# Redesigning a nanobody against an HPt domain-containing protein

The target is an HPt domain-containing protein from unclassified Bacteroidota: METETKHINLSYLSQISGGSKDFELEMMQMFIDQIPDAITNLGIAVDSKDWDRVRAISHKAKSSVGIFGMNEIKDNLFFIEKNAKELSNLDEIKTVFDKTKKLIDEAMEELKNQINS

The starting nanobody, numbered sequentially along its chain: QVQLQESGGGLVQPGGSLRLSCAASGDTFSINLVGWYRQSPGKQRELVATITRDGATLHVYSVKGRFTISRENAKNAWYLQMNSLKPEDTGVYYCHAVLASGEHSWGQGTQVTVSS

Predicted complex (target, then binder):
Amino acid sequence: METETKHINLSYLSQISGGSKDFELEMMQMFIDQIPDAITNLGIAVDSKDWDRVRAISHKAKSSVGIFGMNEIKDNLFFIEKNAKELSNLDEIKTVFDKTKKLIDEAMEELKNQINS
Amino acid sequence: QVQLQESGGGLVQPGGSLRLSCAASGDTFSINLVGWYRQSPGKQRELVATITRDGATLHVYSVKGRFTISRENAKNAWYLQMNSLKPEDTGVYYCHAVLASGEHSWGQGTQVTVSS
Repeated sequence: METETKHINLSYLSQISGGSKDFELEMMQMFIDQIPDAITNLGIAVDSKDWDRVRAISHKAKSSVGIFGMNEIKDNLFFIEKNAKELSNLDEIKTVFDKTKKLIDEAMEELKNQINS
Repeated sequence: QVQLQESGGGLVQPGGSLRLSCAASGDTFSINLVGWYRQSPGKQRELVATITRDGATLHVYSVKGRFTISRENAKNAWYLQMNSLKPEDTGVYYCHAVLASGEHSWGQGTQVTVSS
């Protein structure tokens, strides 16, 4: 392993993939291809205060990051989802989103390193 | 110990929709995840979408916004809803499962043809 993993834990992925390294790599690549548009759209929804879209996008992204053991990111997406649904702590959603976007960028680099090693 | 049967393929015009179904029988409680693969003429089989036991979904970028994978636990069935179909979506679509044993199981495939 060429770098430490701070944001990902691949044990769940290994379990559900039946130990198939090729399948694990396919799933990692699908996430890498999928997540940038999801995060862009979440940011747009947050900035436009479209709380139903914020709830929907964060819900889906929360499930996807869970496959890769991104627990802090998952907790942040849950915070965003819950508060968008309940229309609470709305001023904090932008702050949590900006933090979470940075964490996702770092986690994505960790995944790319796993694919290329 | 799991058998997978696809259905719902066919001929459709560009811009049309199809819903593929995958029915599982046998030891269905051992399924950790289900995915859909497709094989276009002259190409290797490629993973298109997957859904885990916990309901998390992943899709390849080329089908983003157009395809949706889902499941119906009561029927041991999984679906691929395909909207805004393009000629490049043409191919044989296979249902795929990964079991708790580590085995990968495949259906026989269903043909999807997008042509005017």

All structures and outcomes here express a computer model's view of the interface, and none is a laboratory measurement.

## Glutamine in place of Asn32 and Gly102, proline in place of Ala56

The binder's Asn32 rests on target Ile16, Ala56 sits against target Ser63 and Ile67, and Gly102 grazes target Gly18. What do two glutamines and a proline do here?

Prediction: The variant comes out far behind the starting design. Both glutamines contact the target, but Pro56 hardly does, and Asp54 loses its hydrogen bond to target Tyr12. Proline may distort the CDR2 loop, though its effect is not isolated.

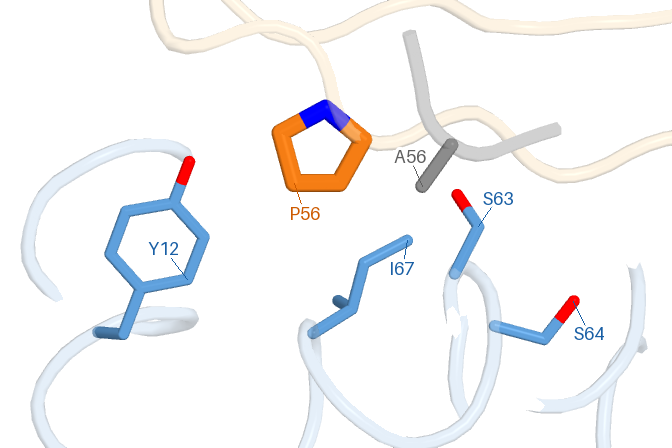
Proline (orange) in place of Ala56 (gray), with target Tyr12, Ser63, Ser64 and Ile67 in blue. Each close-up shows one of several predicted models, with close polar atoms joined by dashes; the text follows the consensus of the predictions, so the two can differ.

## Threonine in place of His59

His59, in CDR2, hydrogen-bonds through its backbone to target Gln34. Does a smaller side chain matter?

Prediction: Threonine is predicted to strengthen binding, and this variant becomes the running best. The same backbone bond persists, so the contacts do not explain the gain.

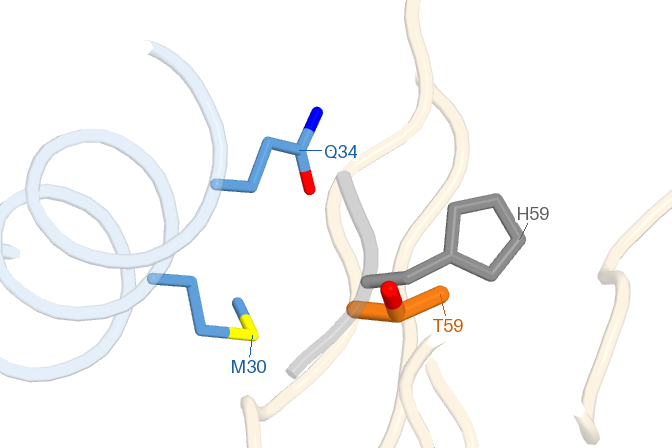
Threonine in place of His59, beside target Met30 and Gln34.

## Asparagine in place of Thr50 and Asp54, lysine in place of Gly102

All three binder residues make only faint contact: Thr50 with target Phe23, Met27 and Met30, Asp54 with target Tyr12, and Gly102 with target Gly18. How does the binder fare with these replacements?

Prediction: The calculation strongly disfavors them and cannot place the binder reliably. Asn50 may be too polar for its hydrophobic neighbors, but any of the three could be responsible.

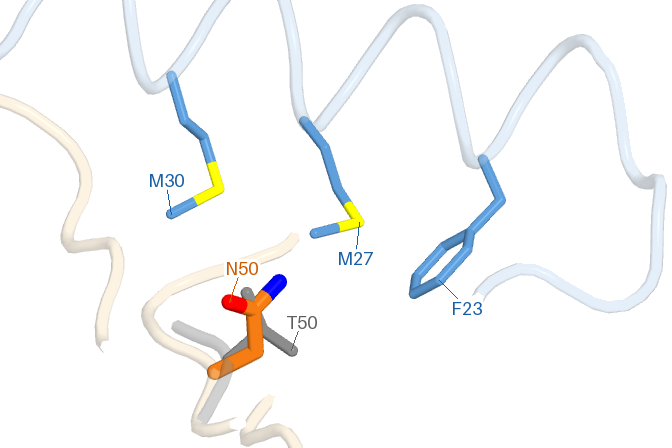
Asparagine in place of Thr50, near target Phe23, Met27 and Met30.

## Glutamine in place of Gly55

Gly55, in CDR2, has no consistent contact with the target. What does adding a side chain do?

Prediction: Binding is expected to stay about the same, and the running best keeps glycine. Gln55 finds no lasting partner either, which probably explains the tie.

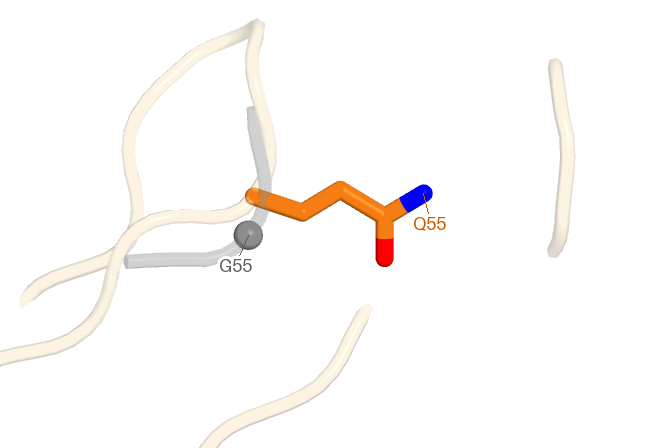
Glutamine in place of Gly55, with no target residue close enough to show.

## Leucine in place of Thr52, histidine in place of Thr59, glutamate in place of His104

Thr52 leans on target Ile67, the backbone of Thr59 bonds to target Gln34, and His104 in CDR3 hydrogen-bonds to the backbone of target Ser17. What follows from changing all three?

Prediction: The variant falls far behind in the prediction, with no dependable binding arrangement. The starting design accommodates His59, so suspicion falls mainly on the bulk of Leu52 or the charge of Glu104.

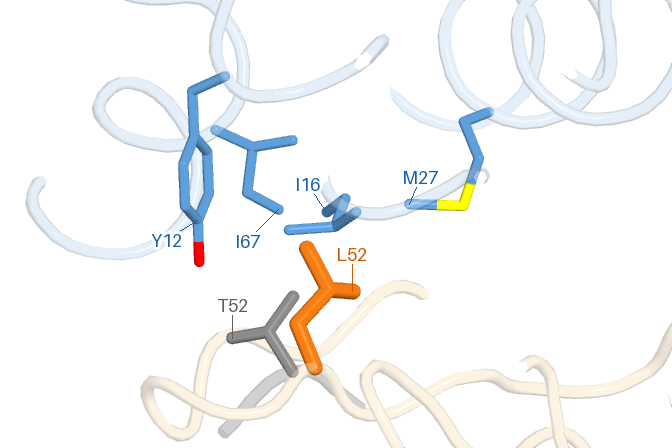
Leucine in place of Thr52, among target Tyr12, Ile16, Met27 and Ile67.

## Alanine in place of Thr52, asparagine in place of Asp54

Thr52 contacts target Ile67, while Asp54 brushes target Tyr12. What if the first shrinks and the second loses its charge?

Prediction: The pair is predicted to weaken binding. Ala52 scarcely reaches target Ile16 and Ile67, and Asn54 makes only glancing contacts. Lost packing at position 52 is a plausible cause.

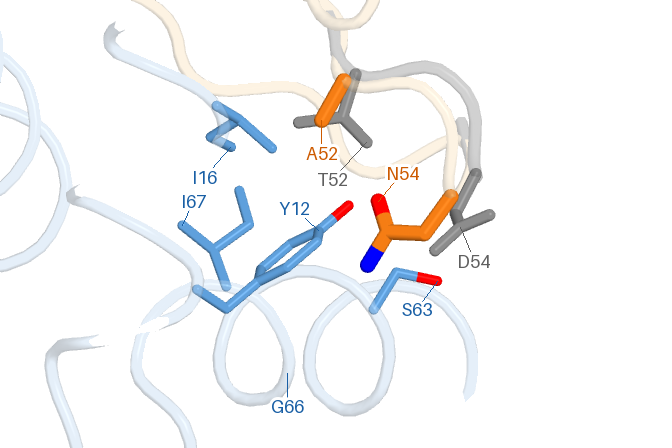
Alanine in place of Thr52 and asparagine in place of Asp54, near target Tyr12, Ile16 and Ile67.

## Asparagine in place of Asp54

Asp54 lies just within reach of target Tyr12. What does the neutral amide do alone?

Prediction: It comes out about level in the prediction and is not kept, although Asn54 hydrogen-bonds to target Tyr12. This points to Ala52 as the previous variant's liability.

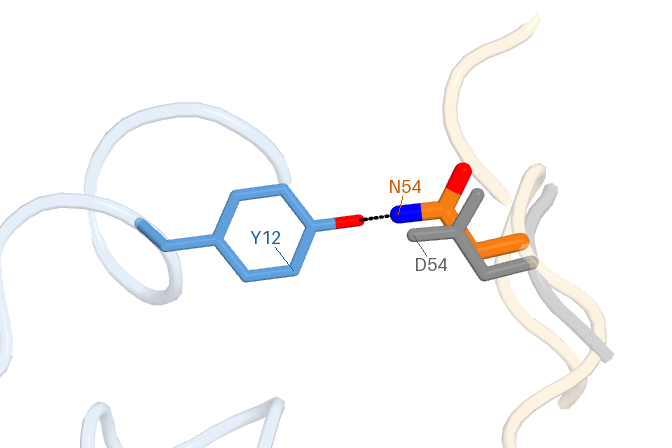
Asparagine in place of Asp54, beside target Tyr12.

## Tyrosine in place of Asp54 and Ala56, aspartate in place of Thr59

Asp54 skims target Tyr12, Ala56 meets target Ser63 and Ile67, and Thr59 makes its backbone bond to target Gln34. How do two rings and an acid fare in CDR2?

Prediction: They are disfavored by the calculation. Both tyrosines press against target Tyr12 and Asp59 forms a salt bridge with target Lys60, but the framework's Leu47 and Lys64 lose touch with target Phe23 and Asp37, respectively. The rings may shift how the binder sits.

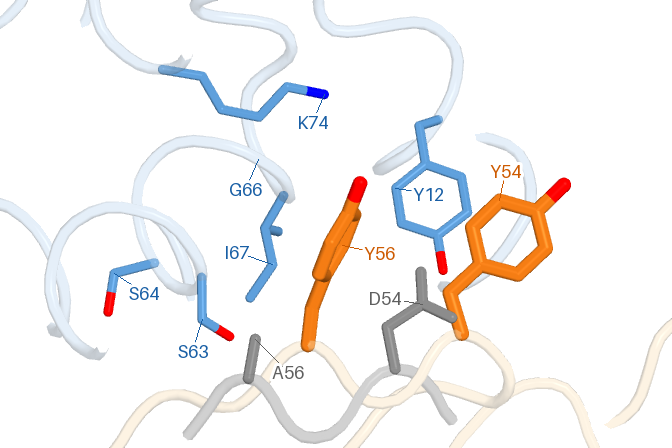
Tyrosine in place of Asp54 and Ala56, near target Tyr12, Ser63, Gly66 and Ile67.

## Aspartate in place of Asn32 and Gly102, valine in place of Leu58

Asn32 touches target Ile16, and Gly102 lies near target Gly18. Leu58, in CDR2, nestles among target Met27, Met30, Phe31, Ile67 and Phe68. What comes of two acids and a shorter hydrophobic side chain?

Prediction: They are predicted to impair binding severely, and no trustworthy complex emerges. Valine may fall short of filling the hydrophobic pocket, though the new charges could also contribute.

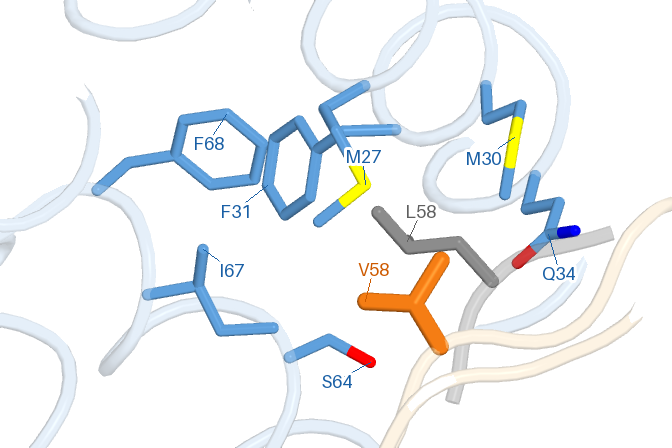
Valine in place of Leu58, among target Met27, Met30, Phe31, Ile67 and Phe68.

## Alanine in place of Leu58

Leu58 occupies that same pocket of target methionines, phenylalanines and isoleucine. What happens with only a methyl group there?

Prediction: Computed binding is far weaker, again without a reliable placement. This substitution stands alone, so it suggests that leucine's buried bulk anchors the interface.

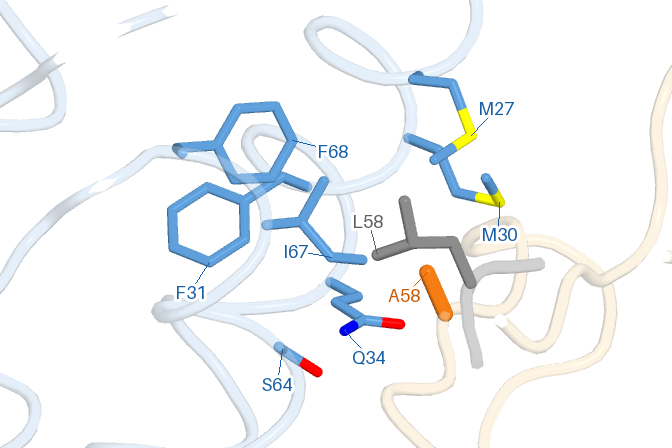
Alanine in place of Leu58, facing target Met27, Met30, Phe31, Ile67 and Phe68.

## Glutamate in place of Asp54, leucine in place of Ala56

Asp54 only brushes target Tyr12, and Ala56 rests on target Ser63 and Ile67. Does lengthening both help or hurt?

Prediction: The variant comes out ahead and becomes the running best. Glu54 and Thr52 both hydrogen-bond to target Tyr12, while Leu56 covers target Tyr12, Gly66 and Ile67. Enclosing the tyrosine apparently outweighs losses such as the backbone bond from Thr59 to target Gln34, though neither substitution can be credited alone.

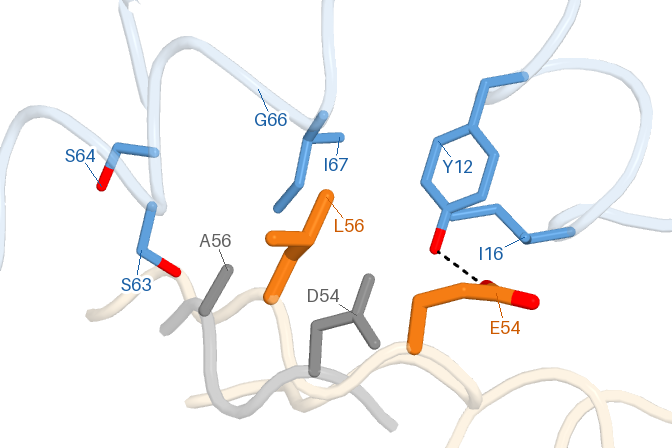
Glutamate in place of Asp54 and leucine in place of Ala56, near target Tyr12, Gly66 and Ile67.

## Asparagine in place of Glu54, glycine in place of Leu56, lysine in place of Gly102

Glu54 and Leu56 now both lie against target Tyr12, while Gly102 hardly meets target Gly18. What if CDR2 loses bulk and CDR3 gains some?

Prediction: The calculation heavily disfavors this trade. Asn54 keeps a hydrogen bond to target Tyr12 and Lys102 reaches target Gly18, but Gly56 makes little contact, and binder Tyr37 loses its bond to target Glu26. Removing leucine's packing likely contributes.

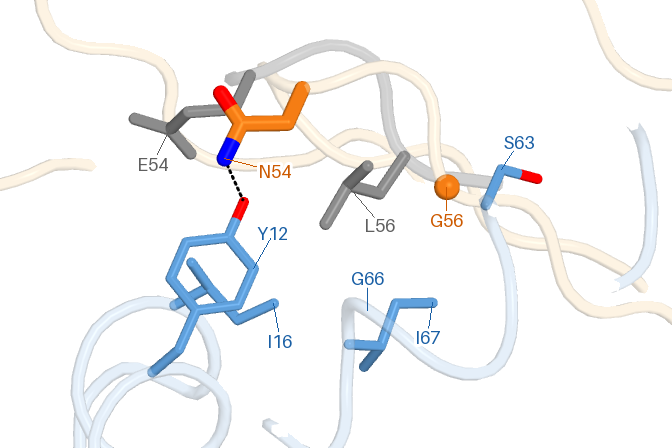
Asparagine in place of Glu54 and glycine in place of Leu56, near target Tyr12, Ser63 and Ile67.

## Alanine in place of Thr52

In the running best, Thr52 hydrogen-bonds to target Tyr12 and fits against both it and target Ile16. How does alanine do in this setting?

Prediction: It is predicted to weaken binding greatly. Ala52 only grazes those residues and has no hydroxyl, suggesting that threonine's hydrogen bond, its packing or both are important.

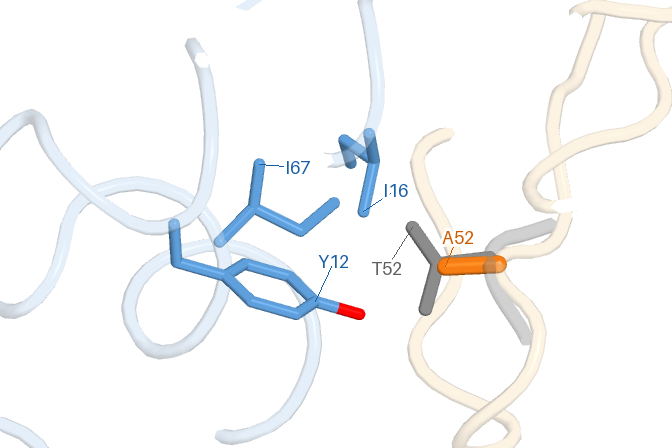
Alanine in place of Thr52, beside target Tyr12, Ile16 and Ile67.

## Isoleucine in place of Leu33, glutamine in place of Gly55, tyrosine in place of Thr59

Leu33, in CDR1, lies on target Ile16 and Phe23. Gly55 now skims target Ser63, and Thr59 hydrogen-bonds to target Lys60. Where does this combination land?

Prediction: Favored by the calculation, it becomes the running best. Ile33 keeps leucine's partners, while Gln55 and Tyr59 touch the target only lightly. Elsewhere, Asn32 moves its hydrogen bond from the backbone of target Gln15 to that of Ile16, and His104 gains one to target Ser20. The binder may settle more snugly, but no single substitution is shown to cause this.

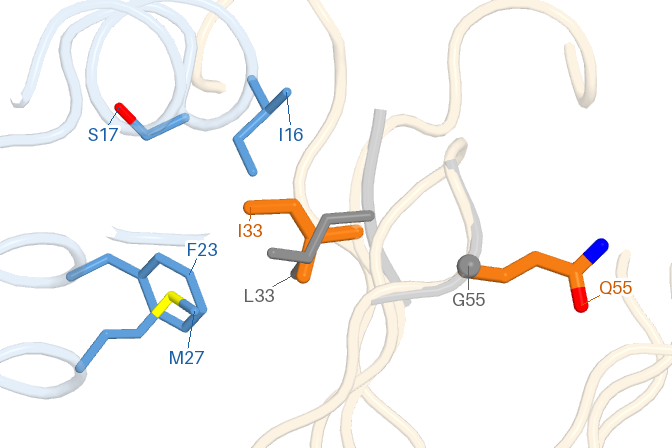
Isoleucine in place of Leu33 and glutamine in place of Gly55, with target Ile16, Ser17, Phe23 and Met27.

## Isoleucine in place of Leu56, proline in place of Val98

Leu56 spans target Tyr12, Gly66 and Ile67, and Val98 in CDR3 contacts target Ser17 and Phe23. Does reshaping these nonpolar side chains matter?

Prediction: The variant comes out behind. Pro98 retains valine's contacts, but Ile56 sits on target Ser63 and Ile67, and both it and Thr52 lose target Tyr12. Isoleucine's branch near the backbone may fit this spot less well.

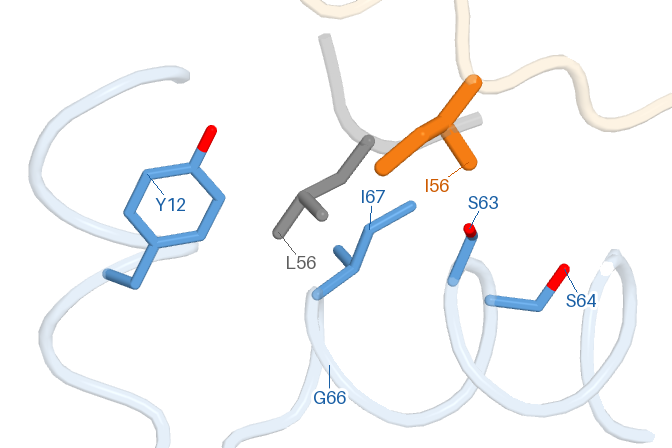
Isoleucine in place of Leu56, near target Tyr12, Ser63, Gly66 and Ile67.

## Lysine in place of Glu54, isoleucine in place of Val98, glycine in place of Ala100

Glu54 hydrogen-bonds to target Tyr12, Val98 rests on target Ser17 and Phe23, and Ala100 brushes target Gly18. What does a charge reversal do alongside two small CDR3 changes?

Prediction: Modelled binding weakens sharply. The CDR3 substitutions preserve their contacts, but Lys54 touches target Tyr12 without a hydrogen bond, and Leu56 loses that tyrosine. A looser hold on it is one likely cause.

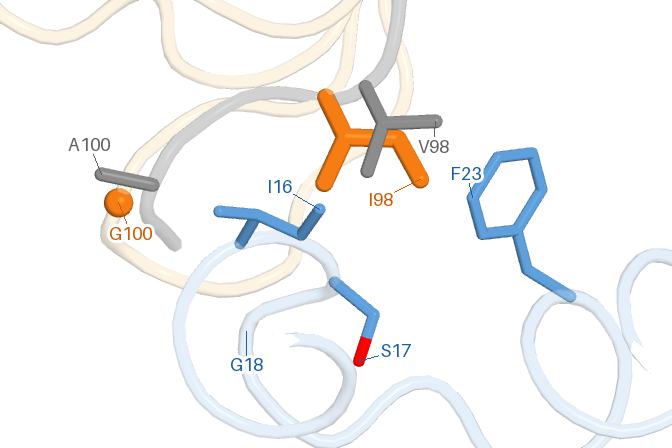
Isoleucine in place of Val98 and glycine in place of Ala100, near target Ser17, Gly18 and Phe23.

## Methionine in place of Thr52

Thr52 sits among target Tyr12, Ile16 and Ile67, hydrogen-bonding to the tyrosine. How does a long, flexible side chain fare?

Prediction: Methionine is strongly disfavored, and the calculation finds no convincing way to seat the binder. It lacks the hydroxyl and probably overfills the space.

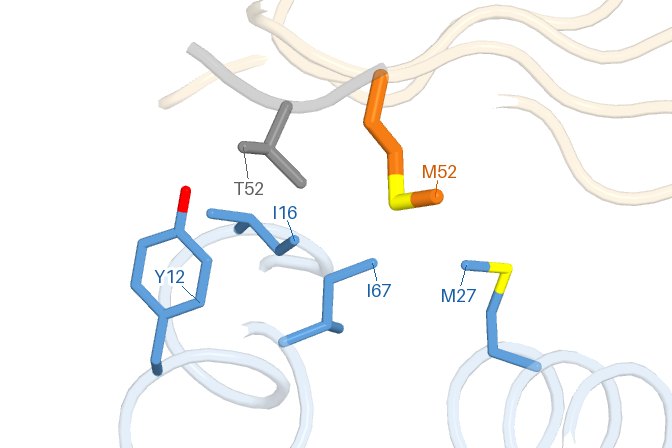
Methionine in place of Thr52, among target Tyr12, Ile16, Met27 and Ile67.

## The final design and what this target wants

The best design overall carries Ile33, Glu54, Gln55, Leu56 and Tyr59. It comes out far ahead of the start in the prediction, with a confidently modelled interface.

Its sequence: QVQLQESGGGLVQPGGSLRLSCAASGDTFSINIVGWYRQSPGKQRELVATITREQLTLYVYSVKGRFTISRENAKNAWYLQMNSLKPEDTGVYYCHAVLASGEHSWGQGTQVTVSS

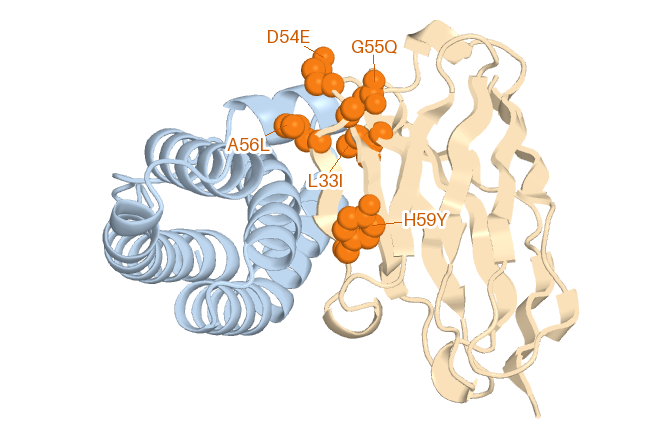
The final complex, with the target pale blue, the binder pale orange and side chains that differ from the start as orange spheres.

The predictions favor a binder centered on CDR2. Single substitutions give the clearest support to Leu58, which fills the pocket of target Met27, Met30, Phe31 and Phe68, and to Thr52, a compact hydrogen-bonding residue beside target Tyr12. Glu54 and Leu56 are favored as a pair, offering that tyrosine a long hydrogen-bond acceptor and a hydrophobic cover.

Around this core, the modelled binder sets Ile33, His96, Val98 and His104 against target Phe23. Hydrogen bonds run from Asn32 to the backbone of target Ile16, from Tyr37 to target Glu26, and from Thr57 to target Ser63 and Ser64. Binder positions 55 and 59 appear more permissive.

The calculation disfavors shortening Leu58 and replacing Thr52 with either a smaller or a bulkier nonpolar residue. Other warnings come only from combined substitutions and are less certain, among them proline, glycine, tyrosine or isoleucine at binder position 56, lysine at 54, and glutamine, lysine or aspartate in place of Gly102. Overall, the predictions favor closely fitting side chains, and an added hydrogen bond or salt bridge does not by itself put a variant ahead.